Scientist: The target is a putative Se/S carrier protein-like domain-containing protein from Carboxydothermus, and the sequence here may be just one domain of it. The binder is a nanobody, numbered straight along its chain rather than by an antibody scheme.

Target sequence: MRELVFLTFPSIHHLLQLEDILKEKSFKFQMIPLPREIRSDCGTCLLIEKEATENILTLAQKQGIPVEGVYPVTDEKKIRFYQKLFSLM

Starting binder sequence: QVQLVESGGGLVQAGDSLRLSCAASGRKTLRIASGWFRQALGKEREFVAVIIYYNGNTYYTDSVKGRFTISRDNAKNTVYLQMNSLKPEDTAVYYCARSEYYDKYGYSYPEEYNYWGQGTQVTVSS

The two are predicted to dock like this:
């Protein structure tokens, strides 16, 4: 079963830097509006696979890209919505 | 389930050092944050230290800054708390905790941690 994670960032600039690397390395992701329940300085976040999270965080660290927070998608009512959104790509 | 087991507690004198270990075993979980909390007799569990795995950043409660150091050994799936210059007020049961997520505004709250050890007693005499 595919599980998902939200990554949050201090700014959209940092999110876009990581996004470029993820495209280059062919990681699957989605840029989405920040869910209401998450507090962040940036109103946009990345949706990624839980299985890829540690590798993606390692890439961000190596490139000096700050990640503000890490939030597994656990709300049973929203899991199918985010899984569908993720699979459209 | 993941199991966390603390070790290294004991009875020491003020000024001594101790190193606590927290070994994790069982089902693989997402490793995002690990922390130490402590609970003195008659008090609530309080935050001591946290380490964030992907960037190595550490945060400490004010009363232990400069004396305690949290570290990790990822290969051994183990987190450590080096406690130097121990004081009687450091006497408590020390608990390790692990979380599958990180919230920069909530890492000091016990409710933000998914998994807990059973605790190890540290007693510091005068």
């Amino acid at each position: 079963m595919r599980e998902l994670v939200f990554l949050t960032f201090p700014s959209i600039h940092h999110l876009l830097q990581l996004e470029d690397i993820l495209k280059e390395k062919s990681f699957k992701f989605q840029m989405i509006p920040l869910p209401r329940e998450i507090r962040s300085d940036c109103g946009t976040c990345l949706l990624i696979e839980k299985e890829a999270t540690e590798n993606i965080l390692t890439l961000a660290q190596k490139q000096g890209i700050p990640v503000e927070g890490v939030y597994p998608v656990t709300d049973e009512k929203k899991i199918r919505f985010y899984q569908k959104l993720f699979s459209l790509m | 389930q993941v199991q966390l087991v603390e070790s290294g507690g004991g009875l020491v004198q003020a000024g001594d050092s101790l190193r606590l270990s927290c070994a994790a075993s069982g089902r693989k979980t997402l490793r995002i944050a690990s922390g130490w909390f402590r609970q003195a007799l008659g008090k609530e569990r309080e935050f001591v230290a946290v380490i964030i795995y992907y960037n190595g950043n550490t945060y400490y409660t004010d009363s232990v800054k400069g004396r305690f150091t949290i570290s990790r050994d990822n290969a051994k799936n183990t987190v450590y708390l080096q406690m130097n210059s121990l004081k009687p007020e450091d006497t408590a049961v020390y608990y390790c905790a692990r979380s599958e997520y990180y919230d920069k505004y909530g890492y000091s709250y016990p409710e933000e941690y998914n998994y807990w050890g059973q605790g190890t007693q540290v007693t510091v005499s005068s």

Where on the target does the binder sit?

Colleague: On a mixed surface. One side is helical, with Lys50, Thr53, Glu54, Leu57 and Gln61. Beside it run strand residues Val5 and Glu68 to Pro72, with Arg39, Asp41 and Val67 in loops. So there is a greasy centre around Leu57, Val67 and Val70, with charged residues around it. The binder reaches it with all three of its variable loops, CDR1, CDR2 and CDR3. Everything said here about structures and outcomes is computed; none of it has been measured in an experiment.

Scientist: Start with CDR2. Binder Tyr54 packs on target Leu57 and Val67, and its side chain hydrogen-bonds to the backbone of Val67. Is Tyr54Glu predicted to make this a better binder?

Colleague: No, a worse one, so the parent is unchanged. The prediction gives no reliable placement for the new side chain. A likely reason is that glutamate puts a negative charge where an aromatic ring lay against nonpolar residues.

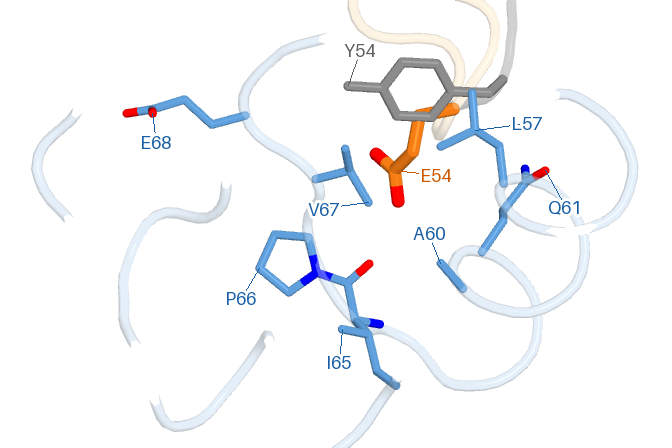
Close-up of Tyr54Glu, with the old side chain in gray, the new one in orange and target residues, including Leu57 and Val67, in blue. Only one of the repeated predictions is pictured each time, with dashes for its possible hydrogen bonds; the text counts only contacts that most of the models share.

Scientist: In CDR1, binder Leu30 packs on target Lys50, Thr53 and Glu54. Would the Leu30Ile design be expected to bind weaker than the parent, or stronger?

Colleague: Weaker, most likely, and the parent stays. Ile30 still packs on Lys50 and Thr53, but the contact with Glu54 is gone. The two side chains are equally greasy, so the difference probably lies in shape.

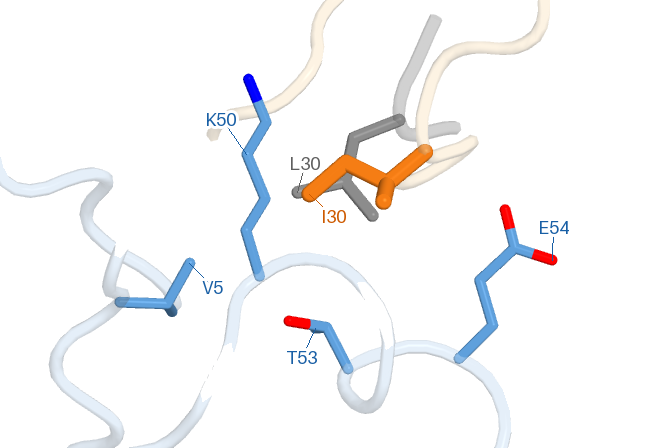
Close-up of Leu30Ile beside target residues Lys50, Thr53 and Glu54.

Scientist: In CDR3, binder Tyr102 packs on target Glu68, and its backbone hydrogen-bonds with the backbone of Val70. Does Tyr102Gly reduce how well the binder is predicted to hold the target?

Colleague: Yes, the predicted hold is greatly reduced, and the parent is kept. No dependable pose comes out, so the fate of the backbone bond can't be read. Glycine removes the whole side chain and makes the loop more flexible, which may be what hurts.

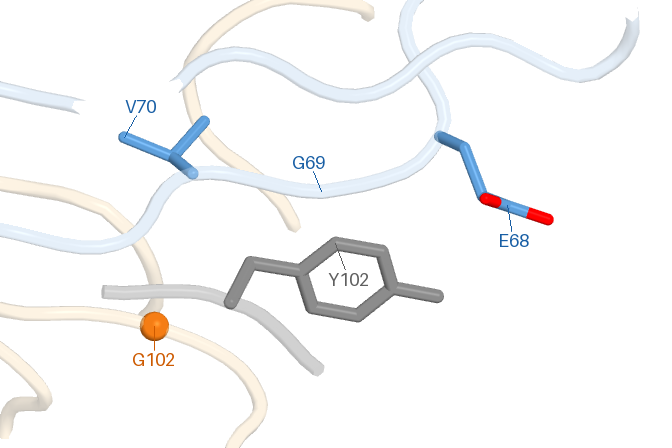
Close-up of Tyr102Gly, laid onto the earlier design's pose, near target residues Glu68, Gly69 and Val70.

Scientist: Binder Ile32, in CDR1, packs on target Val70. Does Ile32Phe strengthen the predicted binding?

Colleague: No, the predicted binding gets much weaker, and the parent holds its place. The modelled interface is too uncertain to list new contacts. Phenylalanine is nonpolar too, so its larger size is the likelier problem.

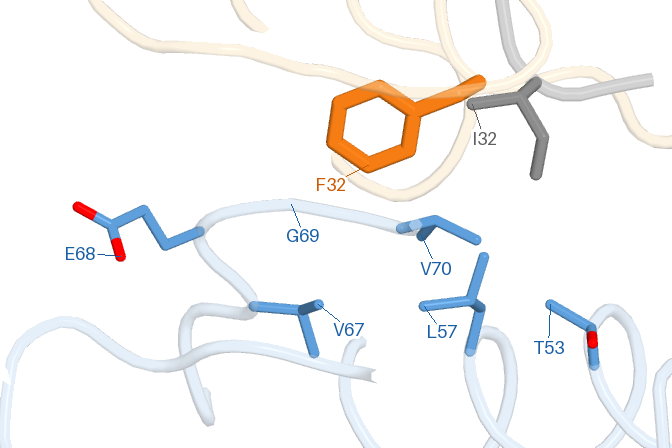
Close-up of Ile32Phe near target residues Leu57, Val67 and Val70.

Scientist: Then a change of shape at the same place, where Ile32 packs on Val70. Is Ile32Leu predicted to make a better binder?

Colleague: No, a far worse one, and Ile32 remains in the parent. Again the prediction can't place the residue with confidence. Leucine matches isoleucine in size and greasiness, so this spot seems sensitive to how the side chain branches.

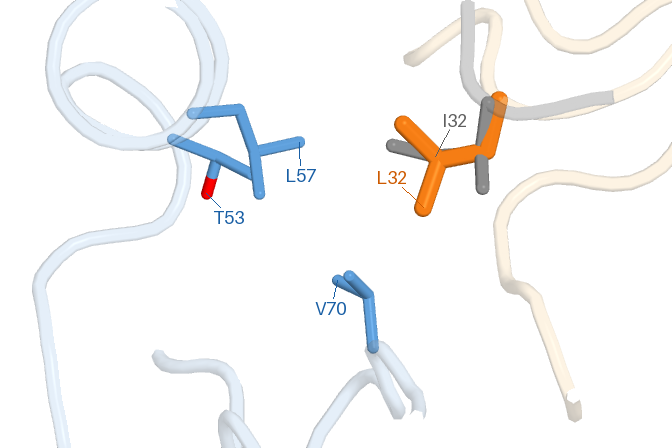
Close-up of Ile32Leu near target residues Thr53, Leu57 and Val70.

Scientist: Binder Glu100, in CDR3, forms a salt bridge with target Lys50. Would the Glu100Trp design be expected to bind weaker than the parent, or stronger?

Colleague: Much weaker, most likely, so the parent keeps Glu100. No new contacts can be assigned with any certainty. Tryptophan has no negative charge to pair with Lys50, which probably accounts for at least part of the loss.

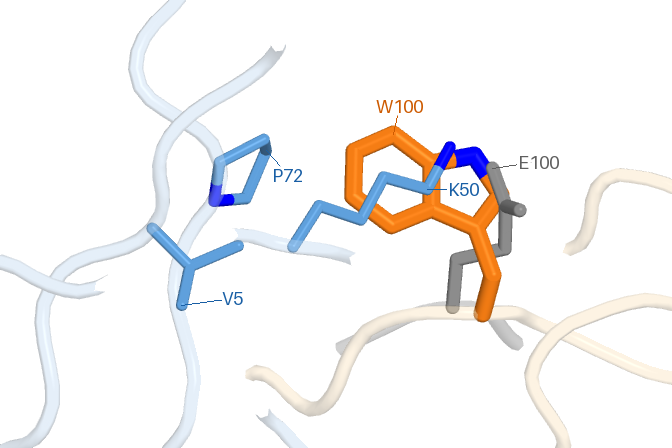
Close-up of Glu100Trp near target residues Val5, Lys50 and Pro72.

Scientist: Back to binder Tyr54, with its packing on Leu57 and Val67 and its hydrogen bond to the Val67 backbone. Does Tyr54Trp reduce the predicted hold on the target?

Colleague: No, the predicted hold becomes much firmer, and this design is the new parent. Trp54 packs on Leu57, Val67 and also Val70, while the old hydrogen bond is no longer listed. Elsewhere, binder Arg31 gains a salt bridge with target Glu54. The larger aromatic surface probably suits this greasy patch.

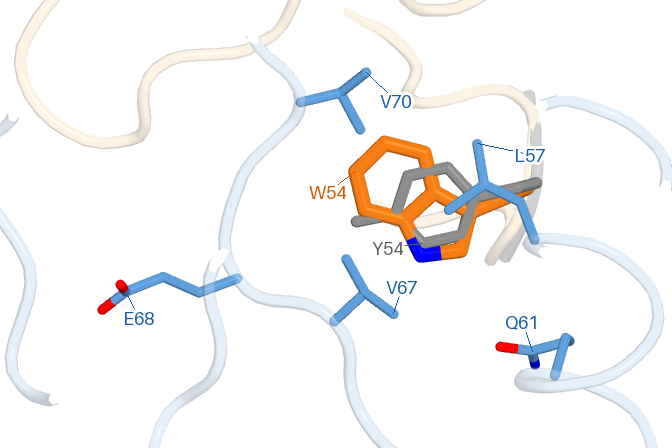
Close-up of Tyr54Trp beside target residues Leu57, Val67 and Val70.

Scientist: Trp54 now packs on Leu57, Val67 and Val70. Does Trp54Ser strengthen the predicted binding?

Colleague: No, the predicted binding gets much weaker, and the parent keeps Trp54. The serine design has no pose worth trusting. Serine is small and polar, so it probably can't cover the nonpolar surface that tryptophan covers.

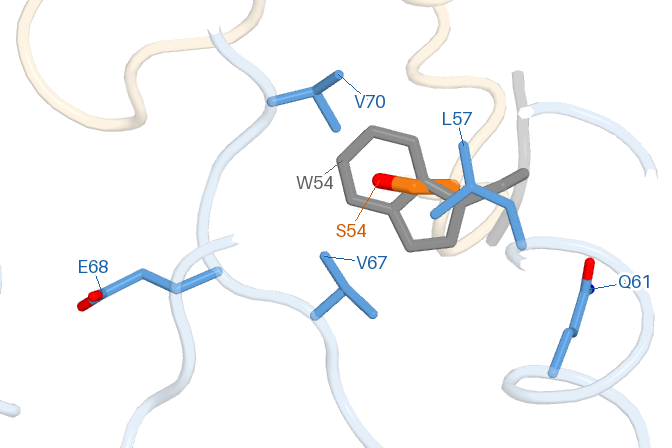
Close-up of Trp54Ser near target residues Leu57, Val67 and Val70.

Scientist: In CDR3, binder Tyr101 packs on target Tyr71 and Pro72. Is Tyr101Arg predicted to make a better binder?

Colleague: Yes, a better one, and it becomes the parent, now carrying both Trp54 and Arg101. Arg101 packs on the same two residues, Tyr71 and Pro72, so the listed contacts don't explain the gain. What they do show is that an aromatic ring isn't needed to pack here.

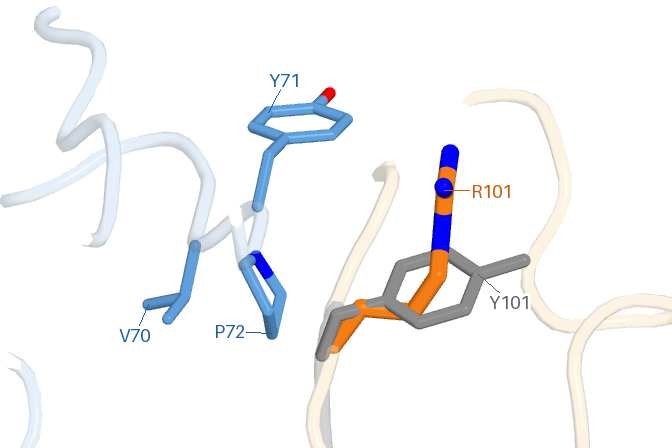
Close-up of Tyr101Arg beside target residues Val70, Tyr71 and Pro72.

Scientist: With those two replacements in place, Ile32 still packs on Val70. Would Ile32Phe in this new setting be expected to bind weaker than the parent, or stronger?

Colleague: Much weaker, most likely, as in the earlier background, so the parent stands. This time the contacts can be read. Phe32 reaches Thr53, Glu54, Leu57 and Val70, and binder Tyr102 gains packing on Glu68. But Leu30 loses Thr53 and Glu54, and the Arg31 backbone loses its hydrogen bond to Glu54. The bulkier ring probably displaces its neighbours in CDR1.

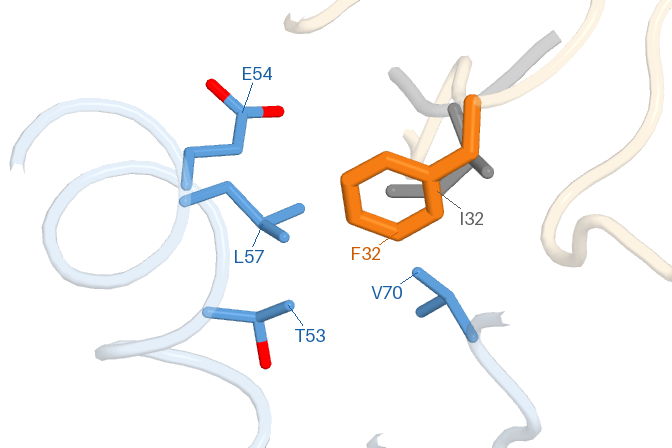
Close-up of Ile32Phe in the newer parent, with target residues Thr53, Glu54, Leu57 and Val70.

Scientist: Next door, binder Ala33 makes no steady contact with the target. Does Ala33Pro reduce the predicted hold?

Colleague: Yes, the predicted hold is greatly reduced, and Ala33 stays in the parent. The complex isn't placed confidently either. Since Ala33 doesn't touch the target, the harm is probably indirect: proline stiffens the backbone and may reshape CDR1.

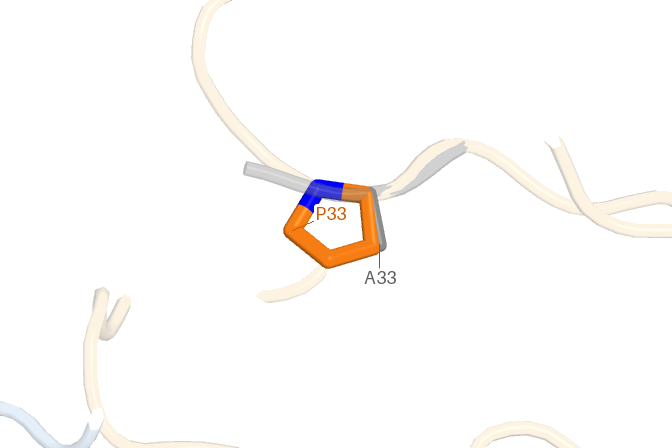
Close-up of Ala33Pro, laid onto the earlier design's pose, with no target residue near enough to be drawn.

Scientist: In the current parent, binder Tyr102 is listed only with its backbone-to-backbone hydrogen bond with Val70. Does Tyr102Pro strengthen the predicted binding?

Colleague: No, the predicted binding becomes much weaker, and the parent is retained. There is no firm pose to show whether the bond survives. Proline restricts the backbone, a plausible handicap where the backbone itself makes the contact.

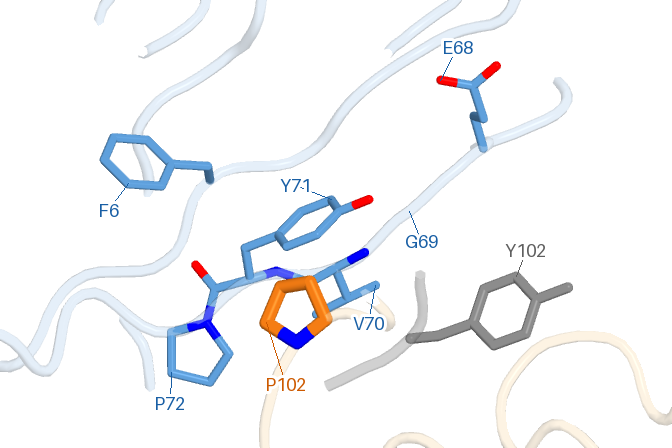
Close-up of Tyr102Pro, laid onto the earlier design's pose, near target residues Glu68, Val70 and Tyr71.

Scientist: Binder Asp103, also in CDR3, packs on target Tyr71 and hydrogen-bonds to it. Is Asp103Tyr predicted to make a better binder?

Colleague: No, a worse one, so Asp103 remains. Tyr103 still packs on Tyr71, but the hydrogen bond is gone. Two contacts elsewhere go too: the Arg31 salt bridge with Glu54 and the packing of binder Tyr105 on Arg39. A small, charged residue has become a large aromatic one, and the spot probably tolerates that poorly.

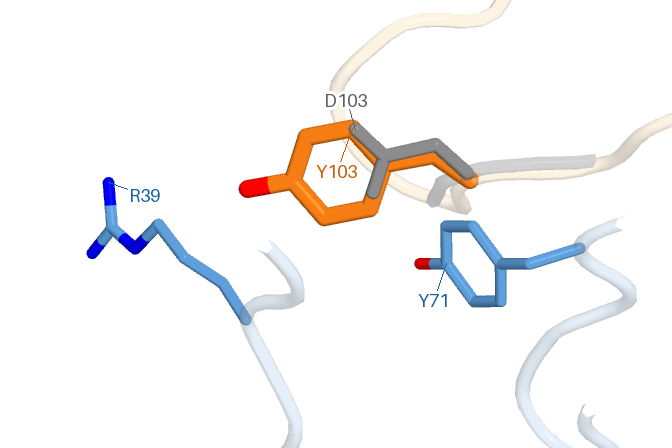
Close-up of Asp103Tyr beside target residues Arg39 and Tyr71.

Scientist: Binder Tyr105, further along CDR3, packs on target Arg39 and hydrogen-bonds to Asp41. Would the Tyr105Glu design be expected to bind weaker than the parent, or stronger?

Colleague: Probably neither; the two are predicted to be roughly equal, and the parent keeps Tyr105. Glu105 makes no lasting contact with the target. Losing both contacts costs so little that they probably contribute little to the predicted binding.

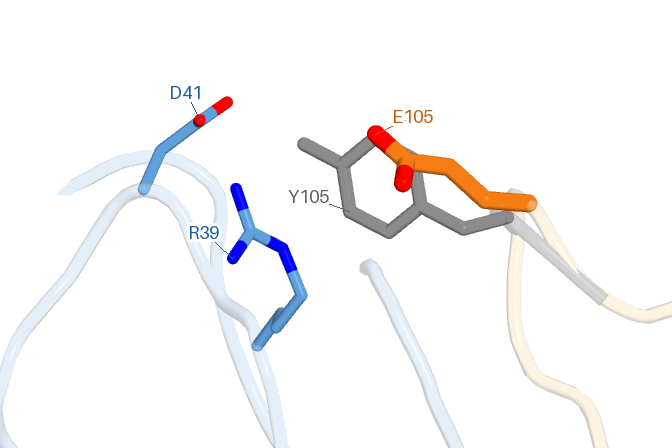
Close-up of Tyr105Glu near target residues Arg39 and Asp41.

Scientist: Arg101 packs on Tyr71 and Pro72. Does Arg101Lys reduce the predicted hold?

Colleague: No, the predicted hold is about the same, and the parent keeps Arg101. Lys101 packs on the same pair. Both side chains are long and positively charged, which probably makes them interchangeable here.

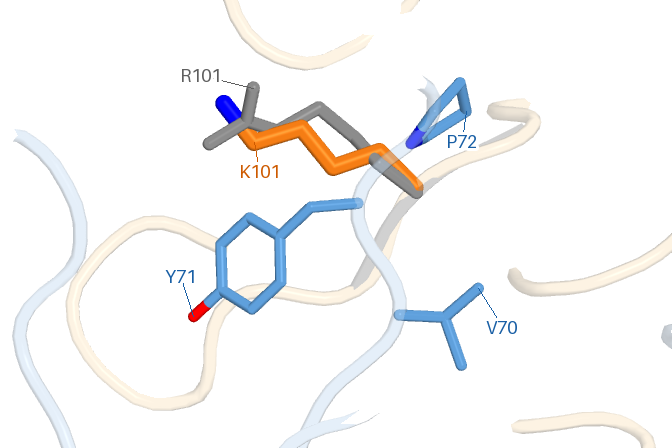
Close-up of Arg101Lys beside target residues Val70, Tyr71 and Pro72.

Scientist: Asp103 again, with its packing on Tyr71 and its hydrogen bond to it. Does Asp103Met strengthen the predicted binding?

Colleague: No, the predicted binding gets much weaker, and the parent is unchanged. The new side chain can't be positioned reliably. Methionine, like tyrosine before it, lacks aspartate's negative charge and is larger, and either difference could matter.

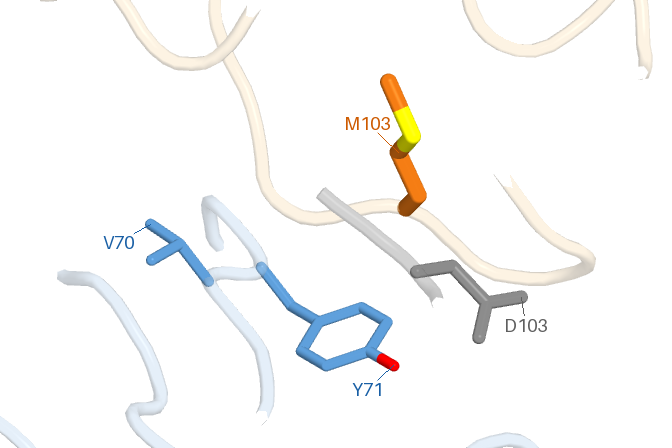
Close-up of Asp103Met, laid onto the earlier design's pose, near target residues Val70 and Tyr71.

Scientist: At Tyr102, whose backbone bonds with the backbone of Val70, is Tyr102Phe predicted to make a better binder?

Colleague: No, it's predicted to be no different, and the parent keeps Tyr102. Phe102 makes the same backbone hydrogen bond. The only thing removed is the hydroxyl group, so that group probably matters little.

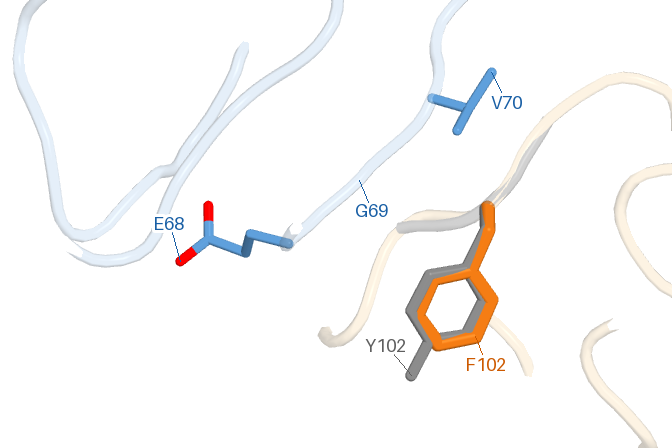
Close-up of Tyr102Phe beside target residues Glu68, Gly69 and Val70.

Scientist: And a charge at Ile32, where the parent packs on Val70: would Ile32Glu be expected to bind weaker, or stronger?

Colleague: Much weaker, most likely, so Ile32 stays. Glu32 still packs on Val70, and binder Tyr53 gains packing on Glu54. In exchange, Leu30 loses its contact with Glu54, and so does the Arg31 backbone its hydrogen bond. A negative charge is probably a poor match for nonpolar Val70.

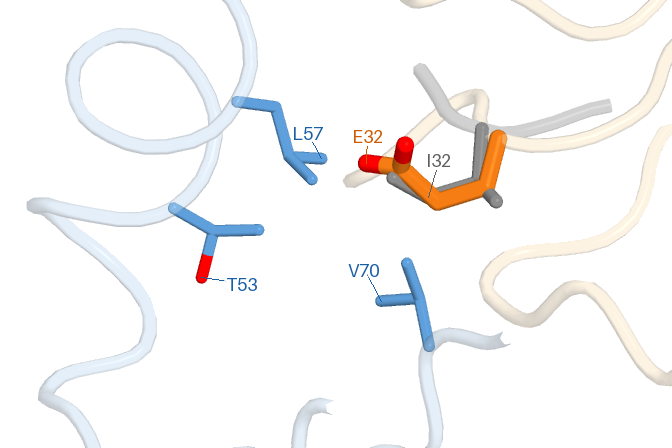
Close-up of Ile32Glu near target residues Thr53, Leu57 and Val70.

Scientist: Which design is best overall, then?

Colleague: The parent as it now stands: the starting binder with Tyr54Trp + Tyr101Arg. It is predicted to bind far better than the start.

Best design sequence: QVQLVESGGGLVQAGDSLRLSCAASGRKTLRIASGWFRQALGKEREFVAVIIYWNGNTYYTDSVKGRFTISRDNAKNTVYLQMNSLKPEDTAVYYCARSERYDKYGYSYPEEYNYWGQGTQVTVSS

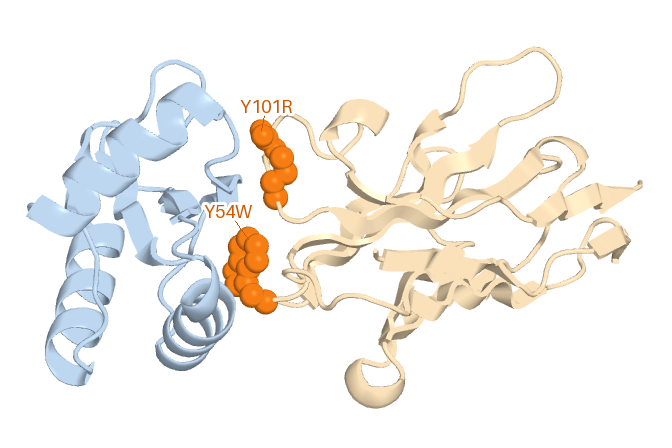
The whole final complex, with the target in pale blue, the binder in pale orange and the side chains that differ from the start as orange spheres.

Scientist: So what does this target want from a binder?

Colleague: The predictions favor a broad aromatic residue at position 54, over Leu57, Val67 and Val70. Tryptophan does best there, tyrosine is next, and glutamate and serine both lose. Beside it, position 32 favors isoleucine against Val70; phenylalanine, leucine and glutamate are all predicted to be much worse. Leucine at 30 is favored over isoleucine.

Scientist: And the charged and polar positions?

Colleague: Keep a negative charge at 100 to face Lys50, though tryptophan is the only alternative tried. Keep aspartate at 103, by Tyr71. At 101, a long positive side chain is favored over tyrosine, for reasons the contacts leave open. At 102, an aromatic side chain is favored, with or without its hydroxyl. Position 105 looks tolerant, at least of glutamate. Binder Arg31 and Lys104 pair with acidic target residues, Arg31 with Glu54 and Lys104 with Asp41 and Glu68, but neither was varied, so their importance is only presumed.

Scientist: What should be avoided?

Colleague: Going by the predictions, avoid small or charged residues over the greasy centre, and proline at 33 or 102. Don't judge by contacts alone, either: Ile32Phe touches more of the target and is still predicted to bind far worse.